The target was an MSMEG_6728 family protein, or possibly one domain of it. The binding site covered a helical stretch rich in charged and polar side chains, the loop beyond it and a few neighboring residues.

Target sequence: MQTFLPYADVIESLRVLDSRRLGKQRVEAHQILNILLGRTDTKGWRTHPAVKMWKGYTNALKKYFNESLIEWTSRGYKNNMKFEKIRGKIVFPVWFGDEGFHSAHRGNLLRKNKKFYSQFGWKDSPNLSYVWPKR

Starting design, an 87-residue minibinder: NRLKRLEKLLDRVIEVIEQSDRPELWDEAVEIEDRINKLMKEARKGGGDSEKLDKEMEEIEKALEKLQPEFEEESRERHERIKKSLQ

The binder approached this site with its first two helices and the loop between them. All structures and binding effects described here were computed, and none was measured in an experiment.

The first variant was W26V+D34H, both in the binder's second helix. W26 had rested against target R20, G23 and K24, while D34 hydrogen-bonded to target H30 and N34. The modelled interaction became far weaker, with no reliable placement of the binder. Valine probably could not cover the surface that tryptophan had, though the histidine may also have contributed.

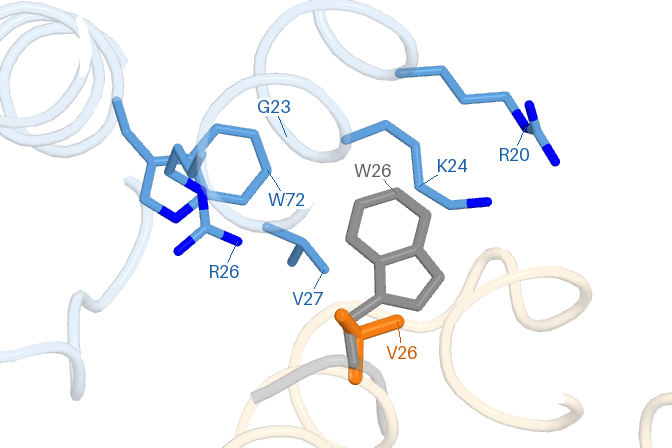
W26V laid onto the earlier pose, with the old side chain gray, the new one orange, and target residues including R20, G23 and K24 blue. Throughout, dashed lines are the polar contacts of just the one model drawn; the discussion ignores those that don't recur across predictions.

In E33W+K41G, the binder gave up a glutamate that grazed target Q31 and a lysine that hydrogen-bonded to the backbone of target G38. This was predicted to be strongly deleterious, leaving the pose uncertain. Tryptophan may have crowded a polar patch, and glycine tends to destabilize helices.

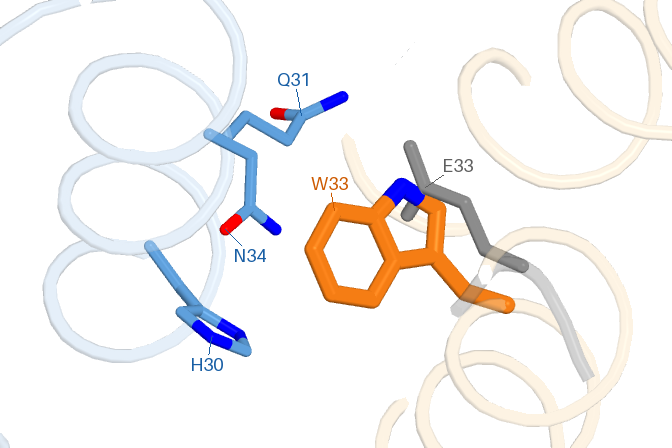
E33W beside target H30, Q31 and N34.

D27N neutralized a second-helix aspartate that formed a salt bridge with target R26. Computed binding fell sharply, and no dependable complex emerged. Asparagine is nearly the same size as aspartate, so the lost negative charge was the likely cause.

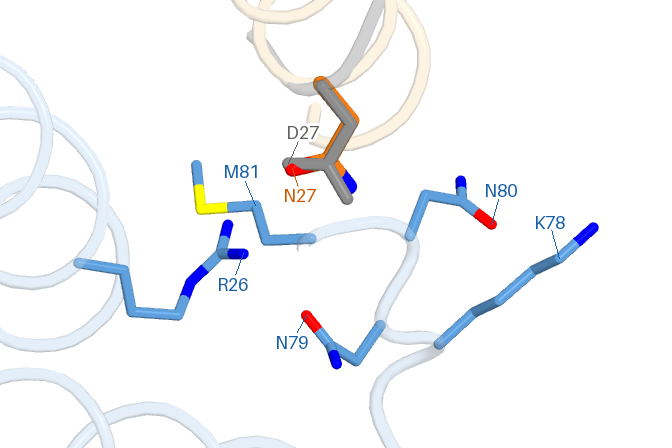
D27N laid onto the earlier pose, near target R26, N80 and M81.

E33K reversed the charge of the binder glutamate at the edge of target Q31. The variant was predicted to bind far worse and could not be placed with confidence. Such a light contact hardly explained this, though a positive charge may have been unwelcome on a site already rich in arginine and lysine.

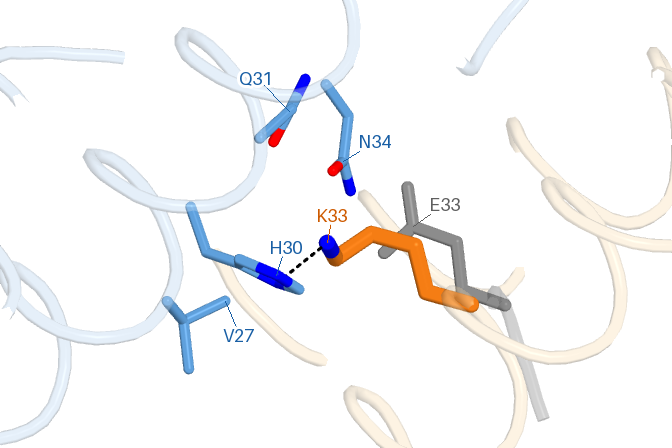
E33K with target V27, H30, Q31 and N34.

L10V shortened a first-helix leucine that only brushed target T42. The modelled interaction grew much stronger, and this became the best design so far. V10 sat against T42, and elsewhere binder I17 reached target Q31, E18 met target W45, and S20 gained a backbone hydrogen bond to target K24. The smaller side chain may have let the whole helix settle closer.

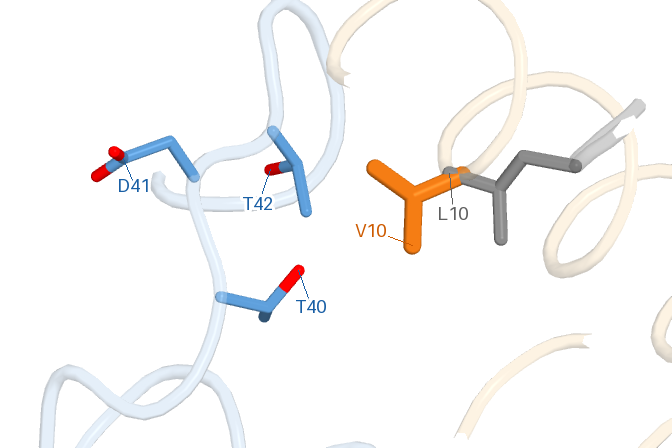
L10V next to target T40, D41 and T42.

On that background, I17F+D34E enlarged two binder residues. I17 had nestled against target V27 and Q31, its backbone hydrogen-bonded to K24, and D34 had bonded to target H30. Computed binding dropped steeply, with no trustworthy pose. Either larger side chain might have overfilled its space.

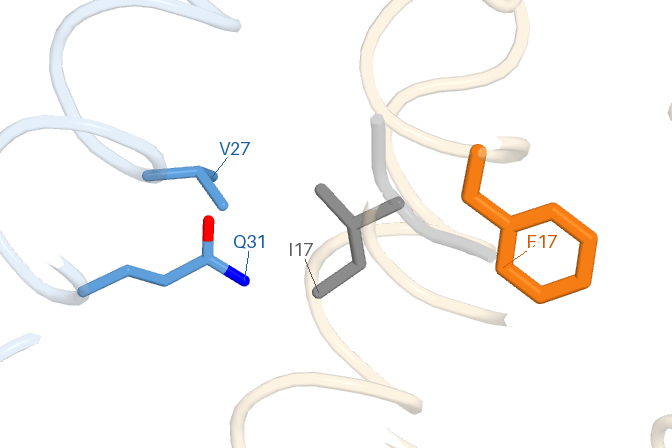
I17F laid onto the earlier pose, by target V27 and Q31.

E18R+R22A came next. Binder E18 lay against target W45 and hydrogen-bonded to the backbone of target M1, with its own backbone bonded to K24 and its charge close to the like-charged E28. The binder's loop residue R22 skimmed target R20. The pair was predicted to be highly deleterious, and the binder's position became unclear. Any relief from repulsion by E28 may have been outweighed by placing arginine near K24, although R22A could also have been responsible.

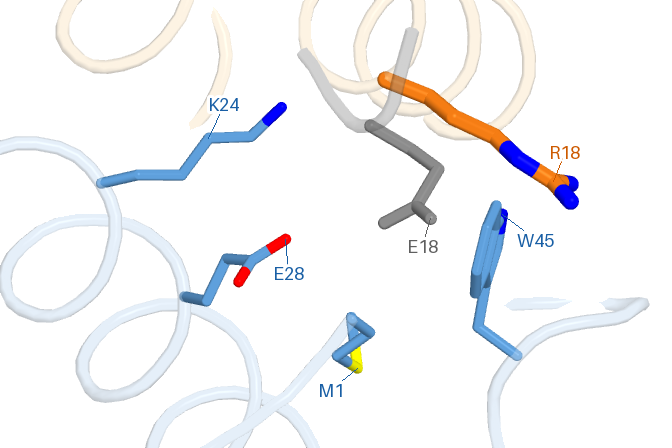
E18R laid onto the earlier pose, among target M1, K24, E28 and W45.

E33Y+R44Q altered two second-helix residues: E33, which now hydrogen-bonded to target Q31, and R44, which formed a salt bridge with target D41. The modelled interaction weakened greatly and yielded no credible arrangement. Both changes removed a charged partner for the target, so either could have mattered.

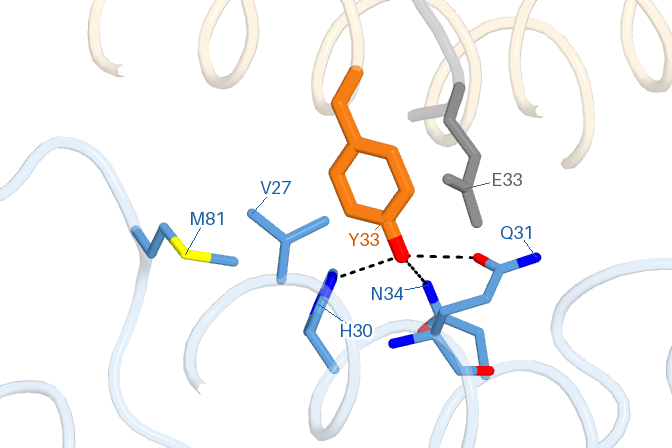
E33Y near target H30, Q31 and N34.

I14R+N37W changed one residue in each contacting helix. I14 had leaned on target Q31 and W45, while N37 lay along target R39 and T40 and hydrogen-bonded to the latter. Predicted binding was far worse, without a well-defined pose. A charge in a packed position or a bulky ring against the target loop could each have disrupted the fit.

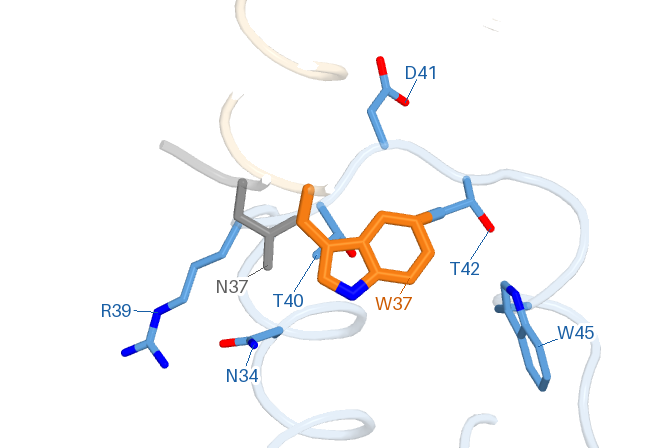
N37W alongside target N34, R39 and T40.

D11N+E33D made two conservative swaps, at the binder aspartate resting on target W45 and the glutamate bonded to target Q31. Computed binding went down. N11 kept only faint contact with target T42 and W45, whereas D33 hydrogen-bonded to both Q31 and N34. Binder D21 also switched its salt bridge from target R21 to K24. Looser contact at position 11 was a plausible cost, but its effect was not isolated.

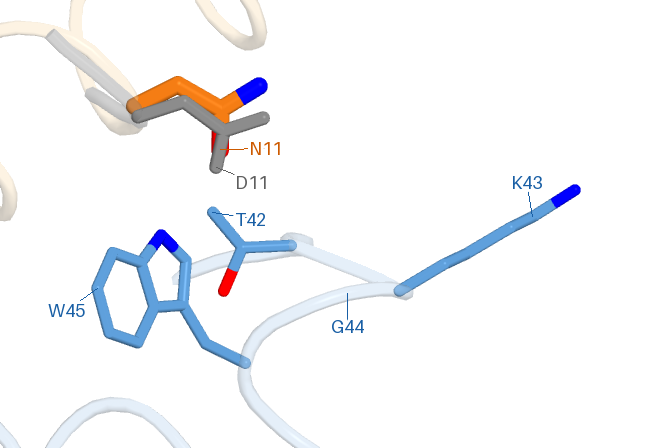
D11N beside target T42, K43, G44 and W45.

N37V replaced the binder asparagine that contacted target R39 and hydrogen-bonded to T40. It was predicted to be beneficial and joined L10V in the best design so far. Valine kept the R39 contact and gave up T40, which binder V10 now reached, while E33 gained a hydrogen bond to target N34. A compact nonpolar group may have suited the hydrocarbon stem of R39 better than an amide did.

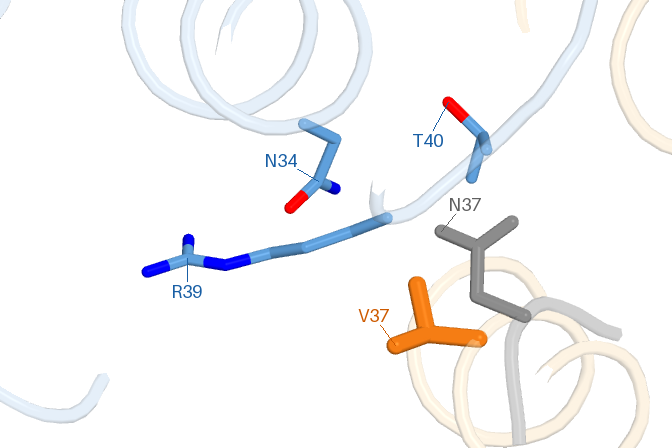
N37V with target N34, R39 and T40.

I17P put proline into the binder's first helix, where isoleucine had contacted target V27 and Q31 and made a backbone hydrogen bond to K24. The modelled interaction was much weaker, and the binder found no convincing position. Proline cannot donate a helical backbone hydrogen bond, so it probably distorted this segment as well as losing isoleucine's fit.

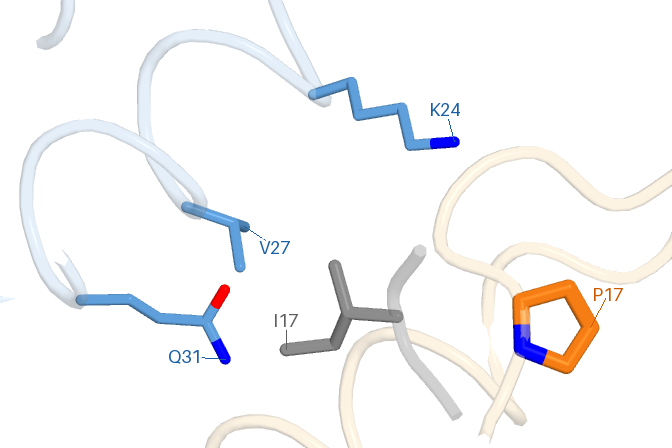
I17P laid onto the earlier pose, near target K24, V27 and Q31.

I14Y introduced an aromatic ring where binder I14 touched target M1, Q31 and W45. The change was predicted to be neutral and was not kept. Tyrosine retained Q31 and W45, reached I35 and T42, and hydrogen-bonded to T40. However, the M1 contact disappeared and binder E33 lost its hold on Q31, so gains and losses may have cancelled.

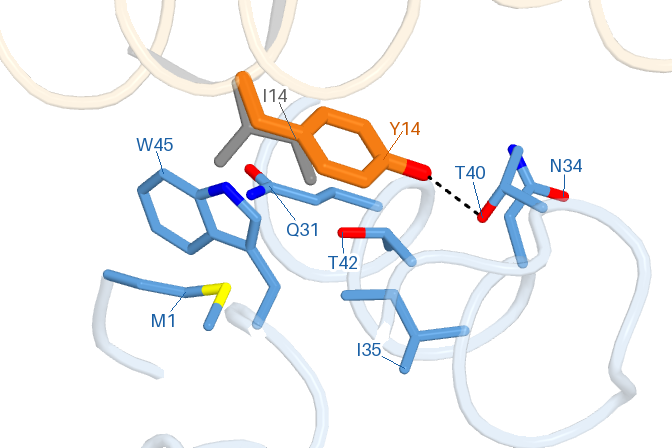
I14Y among target Q31, I35, T40, T42 and W45.

V10A+M40F changed two binder residues facing the target loop, with V10 against T40 and T42, and M40 against T40 and D41. Computed binding stayed about level, and the pair was set aside. A10 only grazed the loop, while F40 kept methionine's partners. Binder R44 lost its salt bridge to target D41, and binder E7 came close to that like charge. The two changes could have been individually neutral or could have offset each other.

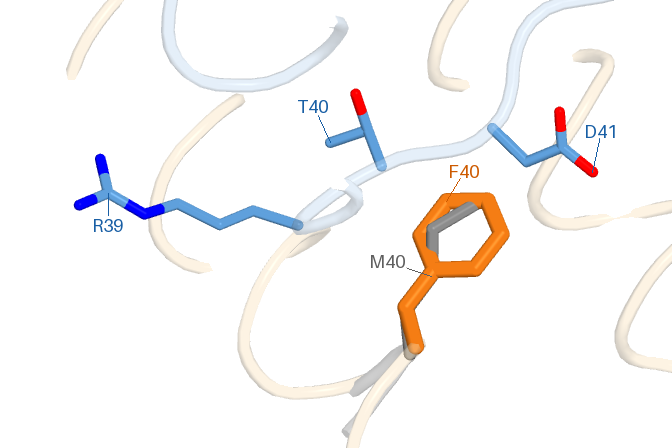
M40F, from V10A+M40F, by target R39, T40 and D41.

D34N+M40F combined the same replacement of M40, beside target T40 and D41, with a change to the binder aspartate bonded to target H30. This variant was predicted to bind better, and both changes were carried forward. N34 made only slight contact with H30, and F40 lay against T40 and D41. Binder D11 gained a hydrogen bond to target T42 and I17 reached target E28, although R44 again lost its salt bridge and E7 again neared D41. The gain may have come from a small repositioning, and neither change could be credited alone.

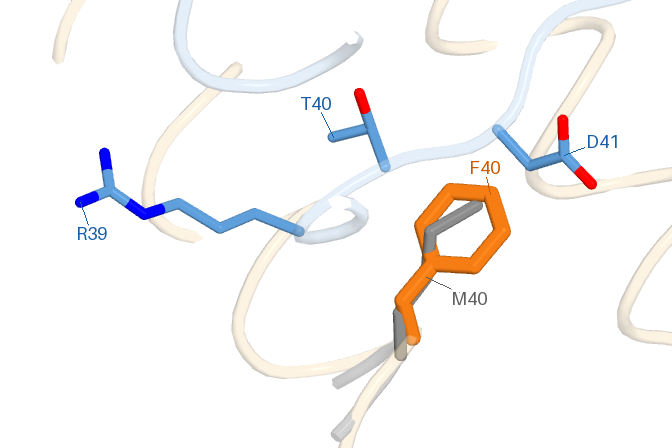
M40F, from D34N+M40F, by target R39, T40 and D41.

E18L removed the binder glutamate that touched target W45, hydrogen-bonded to the backbone of M1 and sat near the negative E28. The modelled interaction got weaker. Leucine contacted M1 and W45 and kept the backbone bond to K24, but could not make the side-chain hydrogen bond. The binder's D11 also lost target W45, I17 lost E28, and D21 lost its salt bridge to R21. Glutamate's hydrogen bond may have been worth more than the repulsion cost.

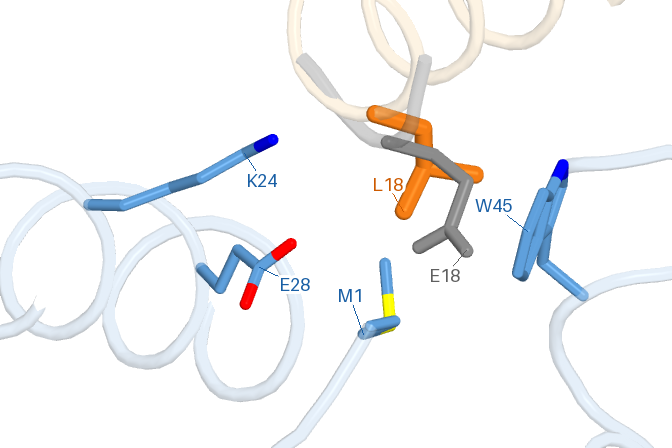
E18L among target M1, K24, E28 and W45.

The best design overall was L10V+D34N+N37V+M40F, which had a confidently modelled interface and was predicted to bind far better than the starting design.

Final sequence: NRLKRLEKLVDRVIEVIEQSDRPELWDEAVEIENRIVKLFKEARKGGGDSEKLDKEMEEIEKALEKLQPEFEEESRERHERIKKSLQ

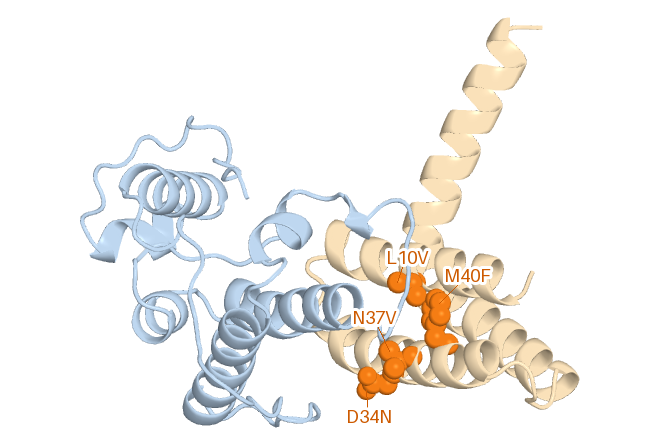
The final complex, with the target pale blue, the binder pale orange and the side chains that differ from the start as orange spheres.

Taken together, the predictions favored compact nonpolar side chains facing the target loop: valine at binder position 10 by T40, and valine at 37 by R39. They supported isoleucine at 17 against target V27 and Q31, and either isoleucine or tyrosine at 14 against Q31 and W45. Binder W26 covered target R20, G23 and K24, though it was never changed alone. Asparagine at 34 and phenylalanine at 40 were favored as a pair.

Around these contacts, the predictions favored keeping the binder's acidic residues: E18 by target M1, D27 near R26 and N80, and E33 by Q31 and N34. Binder D21 supplied salt bridges to target R21 and K24, and D11 hydrogen-bonded to T42. The clearest things to avoid were asparagine at 27, lysine at 33, proline at 17 and, less severely, leucine at 18. Aromatic residues at 17, 33 and 37 also appeared in variants with much weaker predicted binding, but always alongside a second change.